Biochemist: Which surface of the target does this nanobody cover? The target is the 30S ribosomal protein S3ae from a Candidatus Pacearchaeota archaeon, possibly only one domain of it. Both chains are numbered sequentially, so the nanobody's numbers follow no antibody scheme.

Target sequence: MAEQSKKIVRKKFFDVSIPLTASKVKLYASNEQELNNRVANIDMTKNLKGKNVELKARIIYKDGKLDSELVSLIVLPSYIRRTMRRGIDYIEDSFKTSCKDAELIIKPFMITRNHISRNLRKEVRNATRKFLEGYSNIKTVKELFSELMTNKLQRSISLKVKKIYPLAFCEIRWIEVIGPPIKKKTEVQEEPVETTQ

Starting nanobody sequence: QVQLQESGGGVVGPGGSLRLACAFSGRINDRWNMAWFRQTPGEERDFVAAINLNLGITSYGDFVEGRFTITRDNAKNTVNLQMNFLKPEDTADYYCAAESISSSSSEYDYWGQGTQVTVSS

Computed backbone of the complex, before any changes:
């Protein structure tokens, strides 16, 4: 006589590769379908020695294949606090923008070489935002994250802002994918007219 | 302390290939990014490529358009730049540079002497 009509489904670990890193994460679930759309947190402090960084990746299960995509990169407050010193000005911002394959929120953090006026800090902040809006628009999420991990993006901001006032420190303390891409309708370049059919 | 020496420059025809190498010594470790820059007379240095030594993550200047590849050779302590489909516009002095991964300055901490690349018919 069968007393147990229900089979117990055992959980096991699944390996998922994280883009741009040589890392895999182990995720615990009954099956691969269960992992779809989960968000994994990856502490990159040991991997990016000298920066305290946390990544988030969304798990994608499709057609029997388990994969992931990066959705956020956050520089931990402990690292930011180490850059703060008495007698220096810092500049922060937070704004939404689009890139080729996503809508983003970006939060830059900057320190100027010397004390500067409130008006000059505003100019630096506004120039940084304008640069990032234009720059991200021609890049993918993966490219932006790559450039953050090699300091290319931070250096590009610093060079742009140097025309206003030189920075002692420049970082993107927070970048996050918040939705699918939105096609910019206000971008009228050298193609203001749709070709008539 | 930290020394960078480029090699591999030369003269090549359009569409040709060159492989640059940057030998590094001293206390460069996993906490460093290394990069290639180029400069033509009278212009500012232009970013070519960078690599994070720990993760092997790379980035490229927009003008590269997939033609160049930066790699690390751990056995030889070199960072290499494979340059394919070279154009006359790629003619420049090419410099190797190194910086701490935590640096956010517009200037790299250490620079090599440079190697000349000339692309001409």

Structural biologist: It covers a groove-like patch made of three pieces of the target: a lysine-rich loop from Met44 to Lys51, a helical stretch from Ser146 to Ser158, and a strand from Ala168 to Glu171. In the starting model, CDR2 lies over the loop and the start of the helix, while CDR3 reaches along the helix to the strand. CDR1 adds contacts at Lys49 and Thr150, and the binder's Asp62 forms a salt bridge with the target's Lys139. All structures and effects here are computed, the effects from interface scores, and nothing has been measured in the laboratory.

Biochemist: Start in CDR2. Asn54 packs on the target's Asn47, and its side chain hydrogen-bonds to that residue's backbone. What does asparagine 54 to glutamate do?

Structural biologist: Predicted affinity decreases sharply, so the parent is unchanged. The model no longer places residue 54 reliably, and the contact with Asn47 can't be counted on. Glutamate is longer and lacks the amide. Its negative charge might have been expected to suit a lysine-rich loop, but that evidently doesn't compensate.

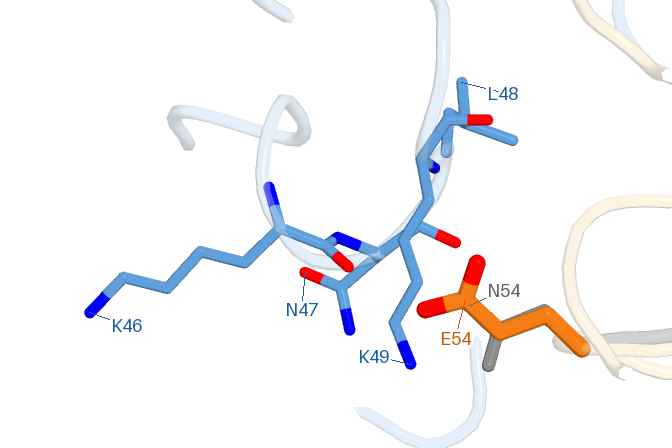
Close-up of asparagine 54 to glutamate, laid onto the earlier design's pose, with the old side chain gray, the new one orange, and the target's Lys46, Asn47, Leu48 and Lys49 blue. Here and below, any dashes link polar atoms that lie close in one sampled model; the discussion ignores those that don't recur across predictions.

Biochemist: Now CDR3. Ser104 packs on the target's Phe169 and Cys170, with a side-chain hydrogen bond to the backbone of Cys170. How does serine 104 to tyrosine fare?

Structural biologist: This mutant scores above the parent and replaces it, so Tyr104 is carried forward. The contacts don't explain why. Tyr104 shows no steady contact with the target, and the neighbouring Ser102 loses its backbone hydrogen bond to the target's Tyr79.

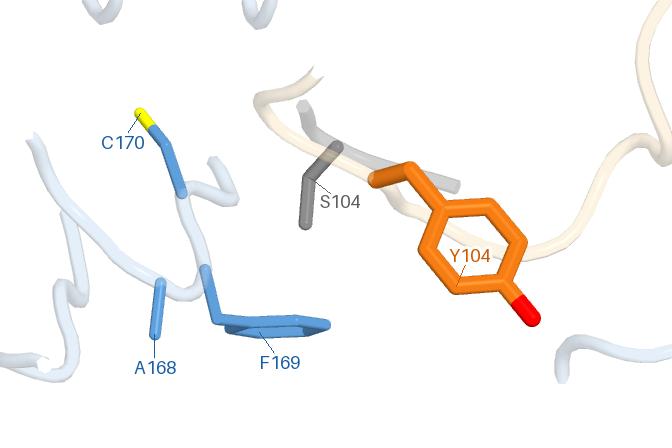
Close-up of serine 104 to tyrosine, with the target's Ala168, Phe169 and Cys170.

Biochemist: The next mutant has two edits: leucine 55 to arginine in CDR2 and serine 103 to aspartate in CDR3. Leu55 packs on the target's Met44, Asn47 and Leu48, whereas Ser103 makes only slight contact with Asn151.

Structural biologist: It is predicted to bind far more weakly, and the parent stays. Neither new side chain is placed with confidence. Arginine probably suits this spot poorly, since it puts a positive charge where a greasy side chain sat, close to the target's lysines. The two edits came together, though, so the blame can't be divided.

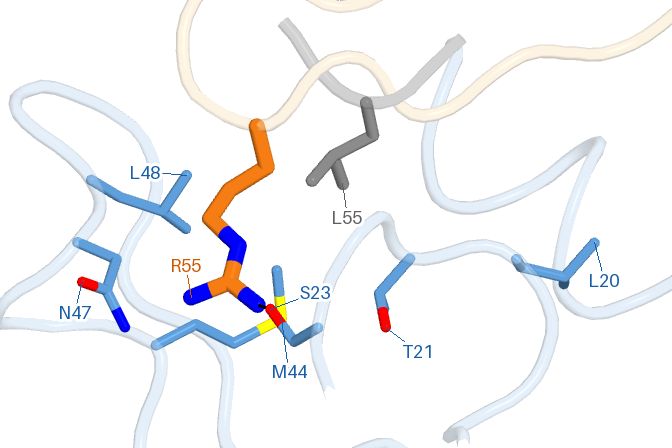
Close-up of leucine 55 to arginine, with the target's Leu20, Thr21, Ser23, Met44, Asn47 and Leu48.

Biochemist: What about a triple mutant: serine 59 to glutamine in CDR2, with isoleucine 101 to serine and serine 105 to tryptophan in CDR3? Ser59 packs on the target's Glu147 and Lys152 and hydrogen-bonds to Thr150. Ile101 packs on Leu48, and Ser105 just grazes Ala168.

Structural biologist: By the model, it is much less likely to bind than the parent, which is kept. All three altered residues lose a dependable position. Serine at 101 gives up greasy surface against Leu48, and the other two edits add bulk, so each could plausibly contribute. Nothing here separates them.

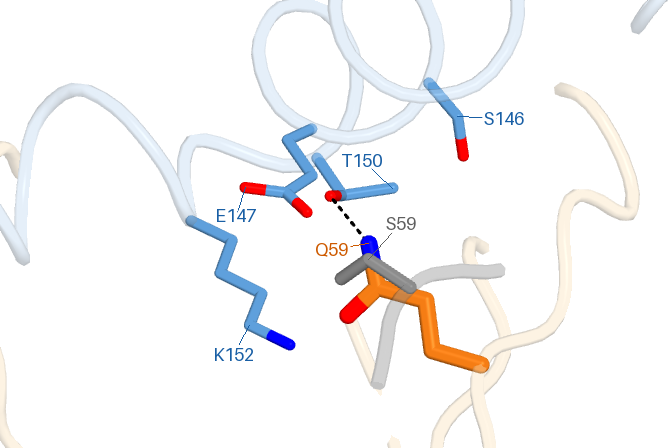
Close-up of serine 59 to glutamine, with the target's Ser146, Glu147, Thr150 and Lys152.

Biochemist: Back to Leu55, on its own this time: leucine 55 to tyrosine.

Structural biologist: The mutant scores far below the parent and is dropped. The packing on Met44, Asn47 and Leu48 is no longer modelled reliably. Tyrosine is larger, flat and partly polar, so it may not fit where the compact leucine does.

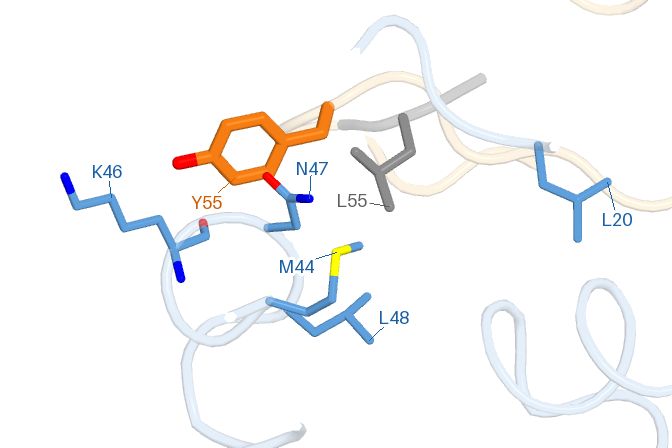
Close-up of leucine 55 to tyrosine, with the target's Leu20, Met44, Lys46, Asn47 and Leu48.

Biochemist: Tyr108, near the end of CDR3, packs on the target's Arg155. Tyrosine 108 to phenylalanine removes only a hydroxyl. Does that matter?

Structural biologist: In the predictions, a great deal: affinity drops sharply, and Tyr108 remains in the parent. Yet Phe108 still packs on Arg155, and no hydrogen bond from the tyrosine was listed, so the contacts leave the size of the loss unexplained.

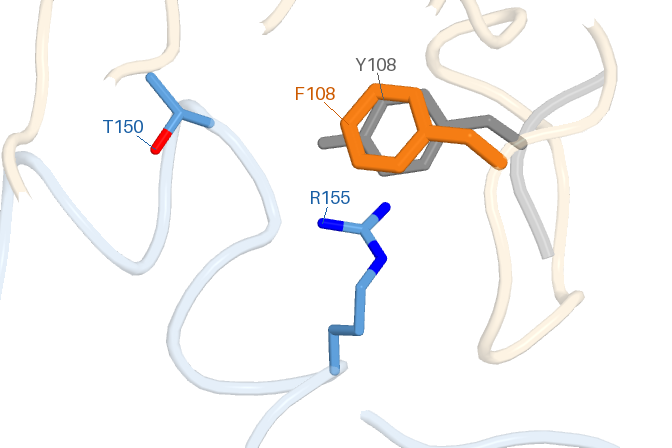
Close-up of tyrosine 108 to phenylalanine, with the target's Thr150 and Arg155.

Biochemist: In CDR1, Asn33 packs on the target's Thr150 and its side chain hydrogen-bonds to that residue's backbone. What follows from asparagine 33 to isoleucine?

Structural biologist: The mutant is predicted to bind more tightly and becomes the parent, now with Ile33 and Tyr104. Isoleucine keeps the packing on Thr150 but can't make the hydrogen bond. On contacts alone this looks like a loss, so the gain has no clear explanation.

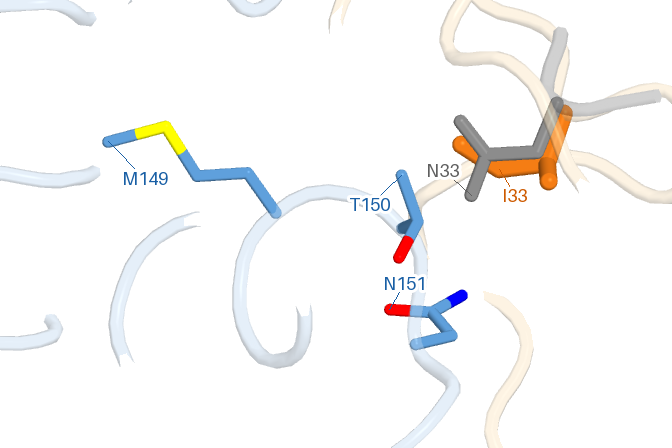
Close-up of asparagine 33 to isoleucine, with the target's Met149, Thr150 and Asn151.

Biochemist: In this parent, Tyr104 does reach the target: it packs on Tyr79 and Phe169 and hydrogen-bonds to Tyr79. Ser105 makes no steady contact. Consider tyrosine 104 to serine together with serine 105 to glycine.

Structural biologist: The pair scores above the parent, and both edits are carried forward. Ser104 keeps packing on Phe169 but gives up Tyr79, while Gly105 has no steady contact of its own. A smaller, more flexible stretch may let CDR3 settle better against the strand, but the edits weren't tested apart.

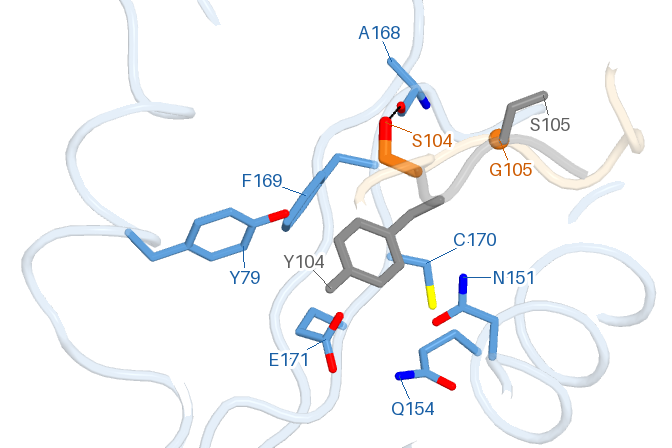
Close-up of tyrosine 104 to serine and serine 105 to glycine, with the target's Tyr79, Asn151, Gln154, Ala168, Phe169, Cys170 and Glu171.

Biochemist: Asn54 again, now with a greasy side chain of similar size: asparagine 54 to leucine.

Structural biologist: Predicted binding is far weaker, and Asn54 stays. Leucine can't hydrogen-bond to the backbone of the target's Asn47, and the model finds no reliable position for it. Losing that polar contact is a plausible cause.

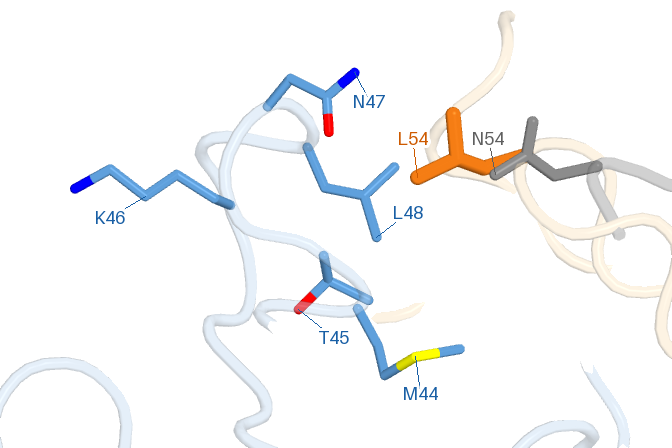
Close-up of asparagine 54 to leucine, with the target's Met44, Thr45, Lys46, Asn47 and Leu48.

Biochemist: Then a gentler set: asparagine 54 to glutamine, leucine 55 to methionine, and, in CDR3, serine 106 to asparagine. Ser106 uses its backbone to hydrogen-bond to the target's Arg155.

Structural biologist: This mutant is less likely to bind than the parent, by the model, and isn't kept. Gln54 only brushes Lys46 and Asn47, without the hydrogen bond. Met55 holds Met44 but trades Asn47 and Leu48 for Met149. Asn106 gains hydrogen bonds to Ser158 and the backbone of Leu167, yet these don't rescue the set. Glutamine's extra length may cost it the bond, though the edits can't be ranked.

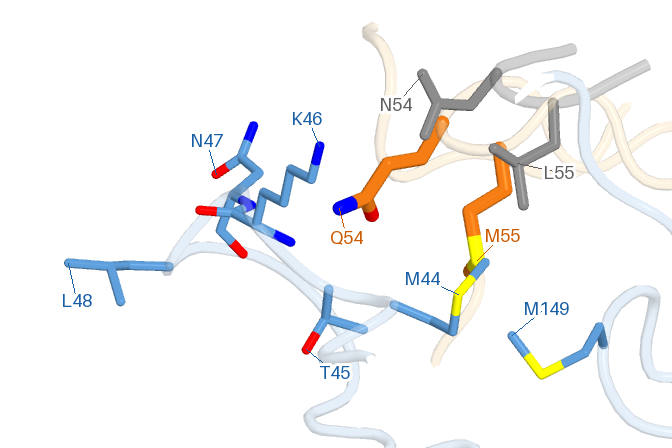
Close-up of leucine 55 to methionine and asparagine 54 to glutamine, with the target's Met44, Thr45, Lys46, Asn47, Leu48 and Met149.

Biochemist: Ser59 now packs on Glu147, Thr150 and Lys152, still hydrogen-bonded to Thr150. What of serine 59 to tryptophan, alone?

Structural biologist: It scores far below the parent, which is unchanged. Trp59 has no trustworthy placement. It is much bulkier than serine and lacks the hydroxyl, so it probably can't replace a small polar contact here.

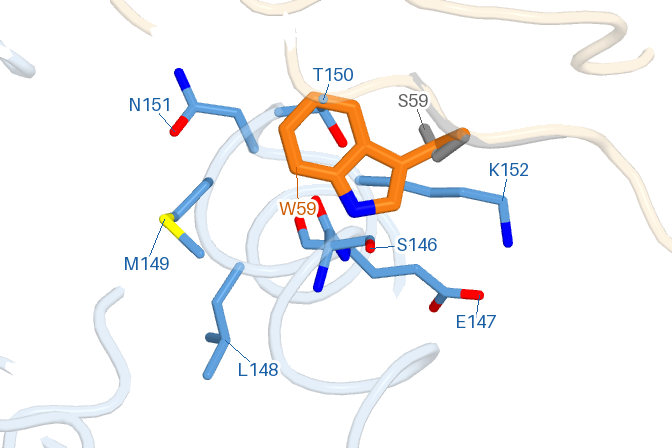
Close-up of serine 59 to tryptophan, laid onto the earlier design's pose, with the target's Ser146, Glu147, Leu148, Met149, Thr150, Asn151 and Lys152.

Biochemist: In CDR3, Glu99 hydrogen-bonds to the target's Asn151, and Ser103 touches the same residue lightly. Take glutamate 99 to aspartate with serine 103 to threonine.

Structural biologist: Predicted affinity decreases, and the parent holds. Asp99 keeps the charge but has no steady contact with Asn151, perhaps because it is shorter. Thr103 grazes Tyr79 and Asn151, adding little. The loss at 99 is the more visible change, though not a proven cause.

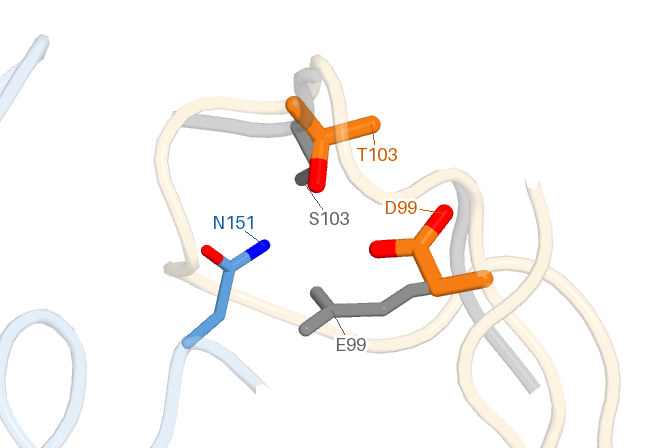
Close-up of serine 103 to threonine and glutamate 99 to aspartate, with the target's Asn151.

Biochemist: Another triple: isoleucine 33 back to asparagine, serine 100 to asparagine, and serine 106 to phenylalanine.

Structural biologist: It is predicted to bind more weakly, so Ile33 stays in the parent. Asn33 packs on Thr150 but doesn't regain its hydrogen bond, and Asn100 touches Asn151 as slightly as Ser100 did. Phe106 keeps the backbone hydrogen bond to Arg155 and adds packing on Leu167, Ala168 and Phe169. Elsewhere, the binder's Asn52 loses a hydrogen bond to the backbone of Met149. More contact at 106 isn't enough, and the culprit is unclear.

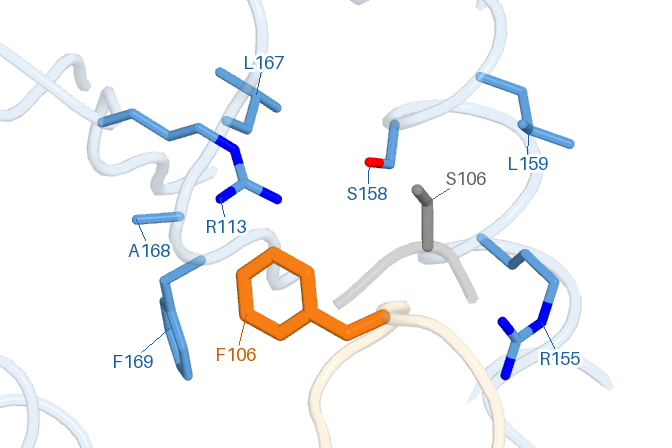
Close-up of serine 106 to phenylalanine, with the target's Arg113, Arg155, Ser158, Leu159, Leu167, Ala168 and Phe169.

Biochemist: Ile57 in CDR2 packs on the target's Leu20, Ser146 and Met149. What if its side chain goes entirely: isoleucine 57 to glycine?

Structural biologist: Predicted affinity falls steeply, and the edit is rejected. Gly57 gains a backbone-to-backbone hydrogen bond with Leu20 but has no side chain to pack. Asn54 also loses its contacts with Asn47, and Phe37 its packing on Arg155. The missing greasy side chain is the likely root.

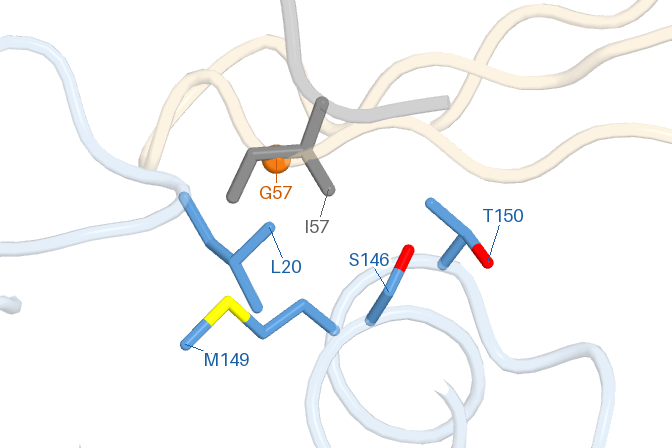
Close-up of isoleucine 57 to glycine, with the target's Leu20, Ser146, Met149 and Thr150.

Biochemist: And isoleucine 57 to valine, combined with isoleucine 33 to asparagine and methionine 34 to leucine in CDR1? Met34 has no steady target contact.

Structural biologist: This mutant scores above the parent and replaces it, with all three edits kept. Val57 still packs on Leu20 and Met149, though not Ser146. Asn33 recovers its hydrogen bond to the backbone of Thr150, and Leu34, like Met34, doesn't steadily touch the target. Asn54 gains a hydrogen bond to the backbone of Lys46 but loses packing on Asn47, and Asn52 again loses its bond to Met149. The gain belongs to the set, not to any one edit.

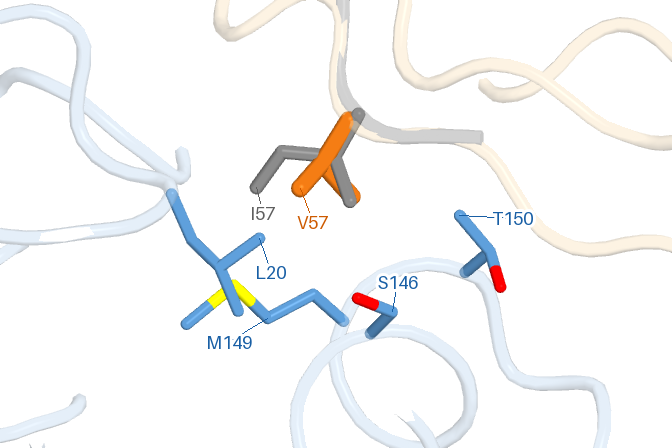
Close-up of isoleucine 57 to valine, with the target's Leu20, Ser146, Met149 and Thr150.

Biochemist: So which design is best overall, and how does it differ from the start?

Structural biologist: That latest mutant is the best, and it scores far above the start. Positions 33 and 104 have returned to their original asparagine and serine, leaving three net changes: Leu34, Val57 and Gly105. In its model, Ser104 hydrogen-bonds to the target's Lys51 and Glu171, and the binder's Asp30 forms a salt bridge with Lys49.

Final nanobody sequence: QVQLQESGGGVVGPGGSLRLACAFSGRINDRWNLAWFRQTPGEERDFVAAINLNLGVTSYGDFVEGRFTITRDNAKNTVNLQMNFLKPEDTADYYCAAESISSSGSEYDYWGQGTQVTVSS

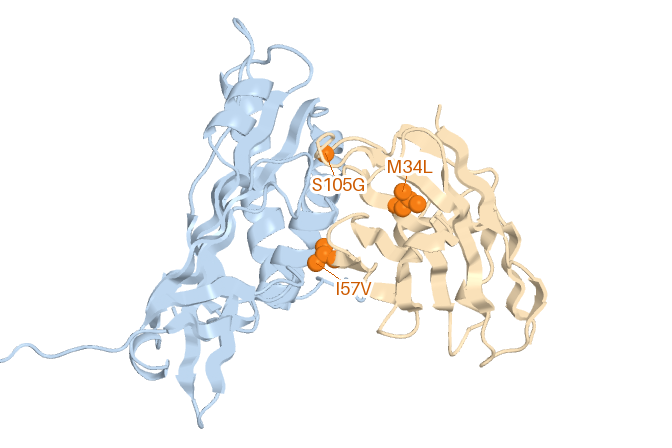
The whole final complex, with the target pale blue, the binder pale orange, and the side chains that differ from the start shown as orange spheres.

Biochemist: What, then, does this target want from a binder?

Structural biologist: The predictions favor a close-fitting CDR2. Position 54 wants asparagine, whose side chain can hydrogen-bond to the backbone of the lysine-rich loop; glutamate and leucine each fail alone, and glutamine fails within a set. Position 55 wants leucine against Met44 and Asn47: tyrosine fails alone, and arginine and methionine in company. Position 57 needs a branched greasy side chain for Leu20 and Met149, so isoleucine or valine, not glycine. Position 59 favors small, polar serine beside Thr150; avoid tryptophan and probably glutamine.

In CDR3, keep Tyr108 over Arg155, even though its hydroxyl's role is unexplained. Glu99 looks better than aspartate for reaching Asn151, and Ile101 better than serine against Leu48, but both rest on combined edits. Serine at 104 with glycine at 105 is favored as a pair, although tyrosine at 104 scored above serine when 105 was still serine. At 106, extra contacts from asparagine or phenylalanine came with weaker predicted binding, again in sets.

Position 33 stays open: isoleucine helps in one background, while asparagine appears in both a weaker and a stronger set. Broadly, avoid bulk or misplaced charge where CDR2 fits closely, and don't assume that more modelled contacts mean a higher predicted affinity.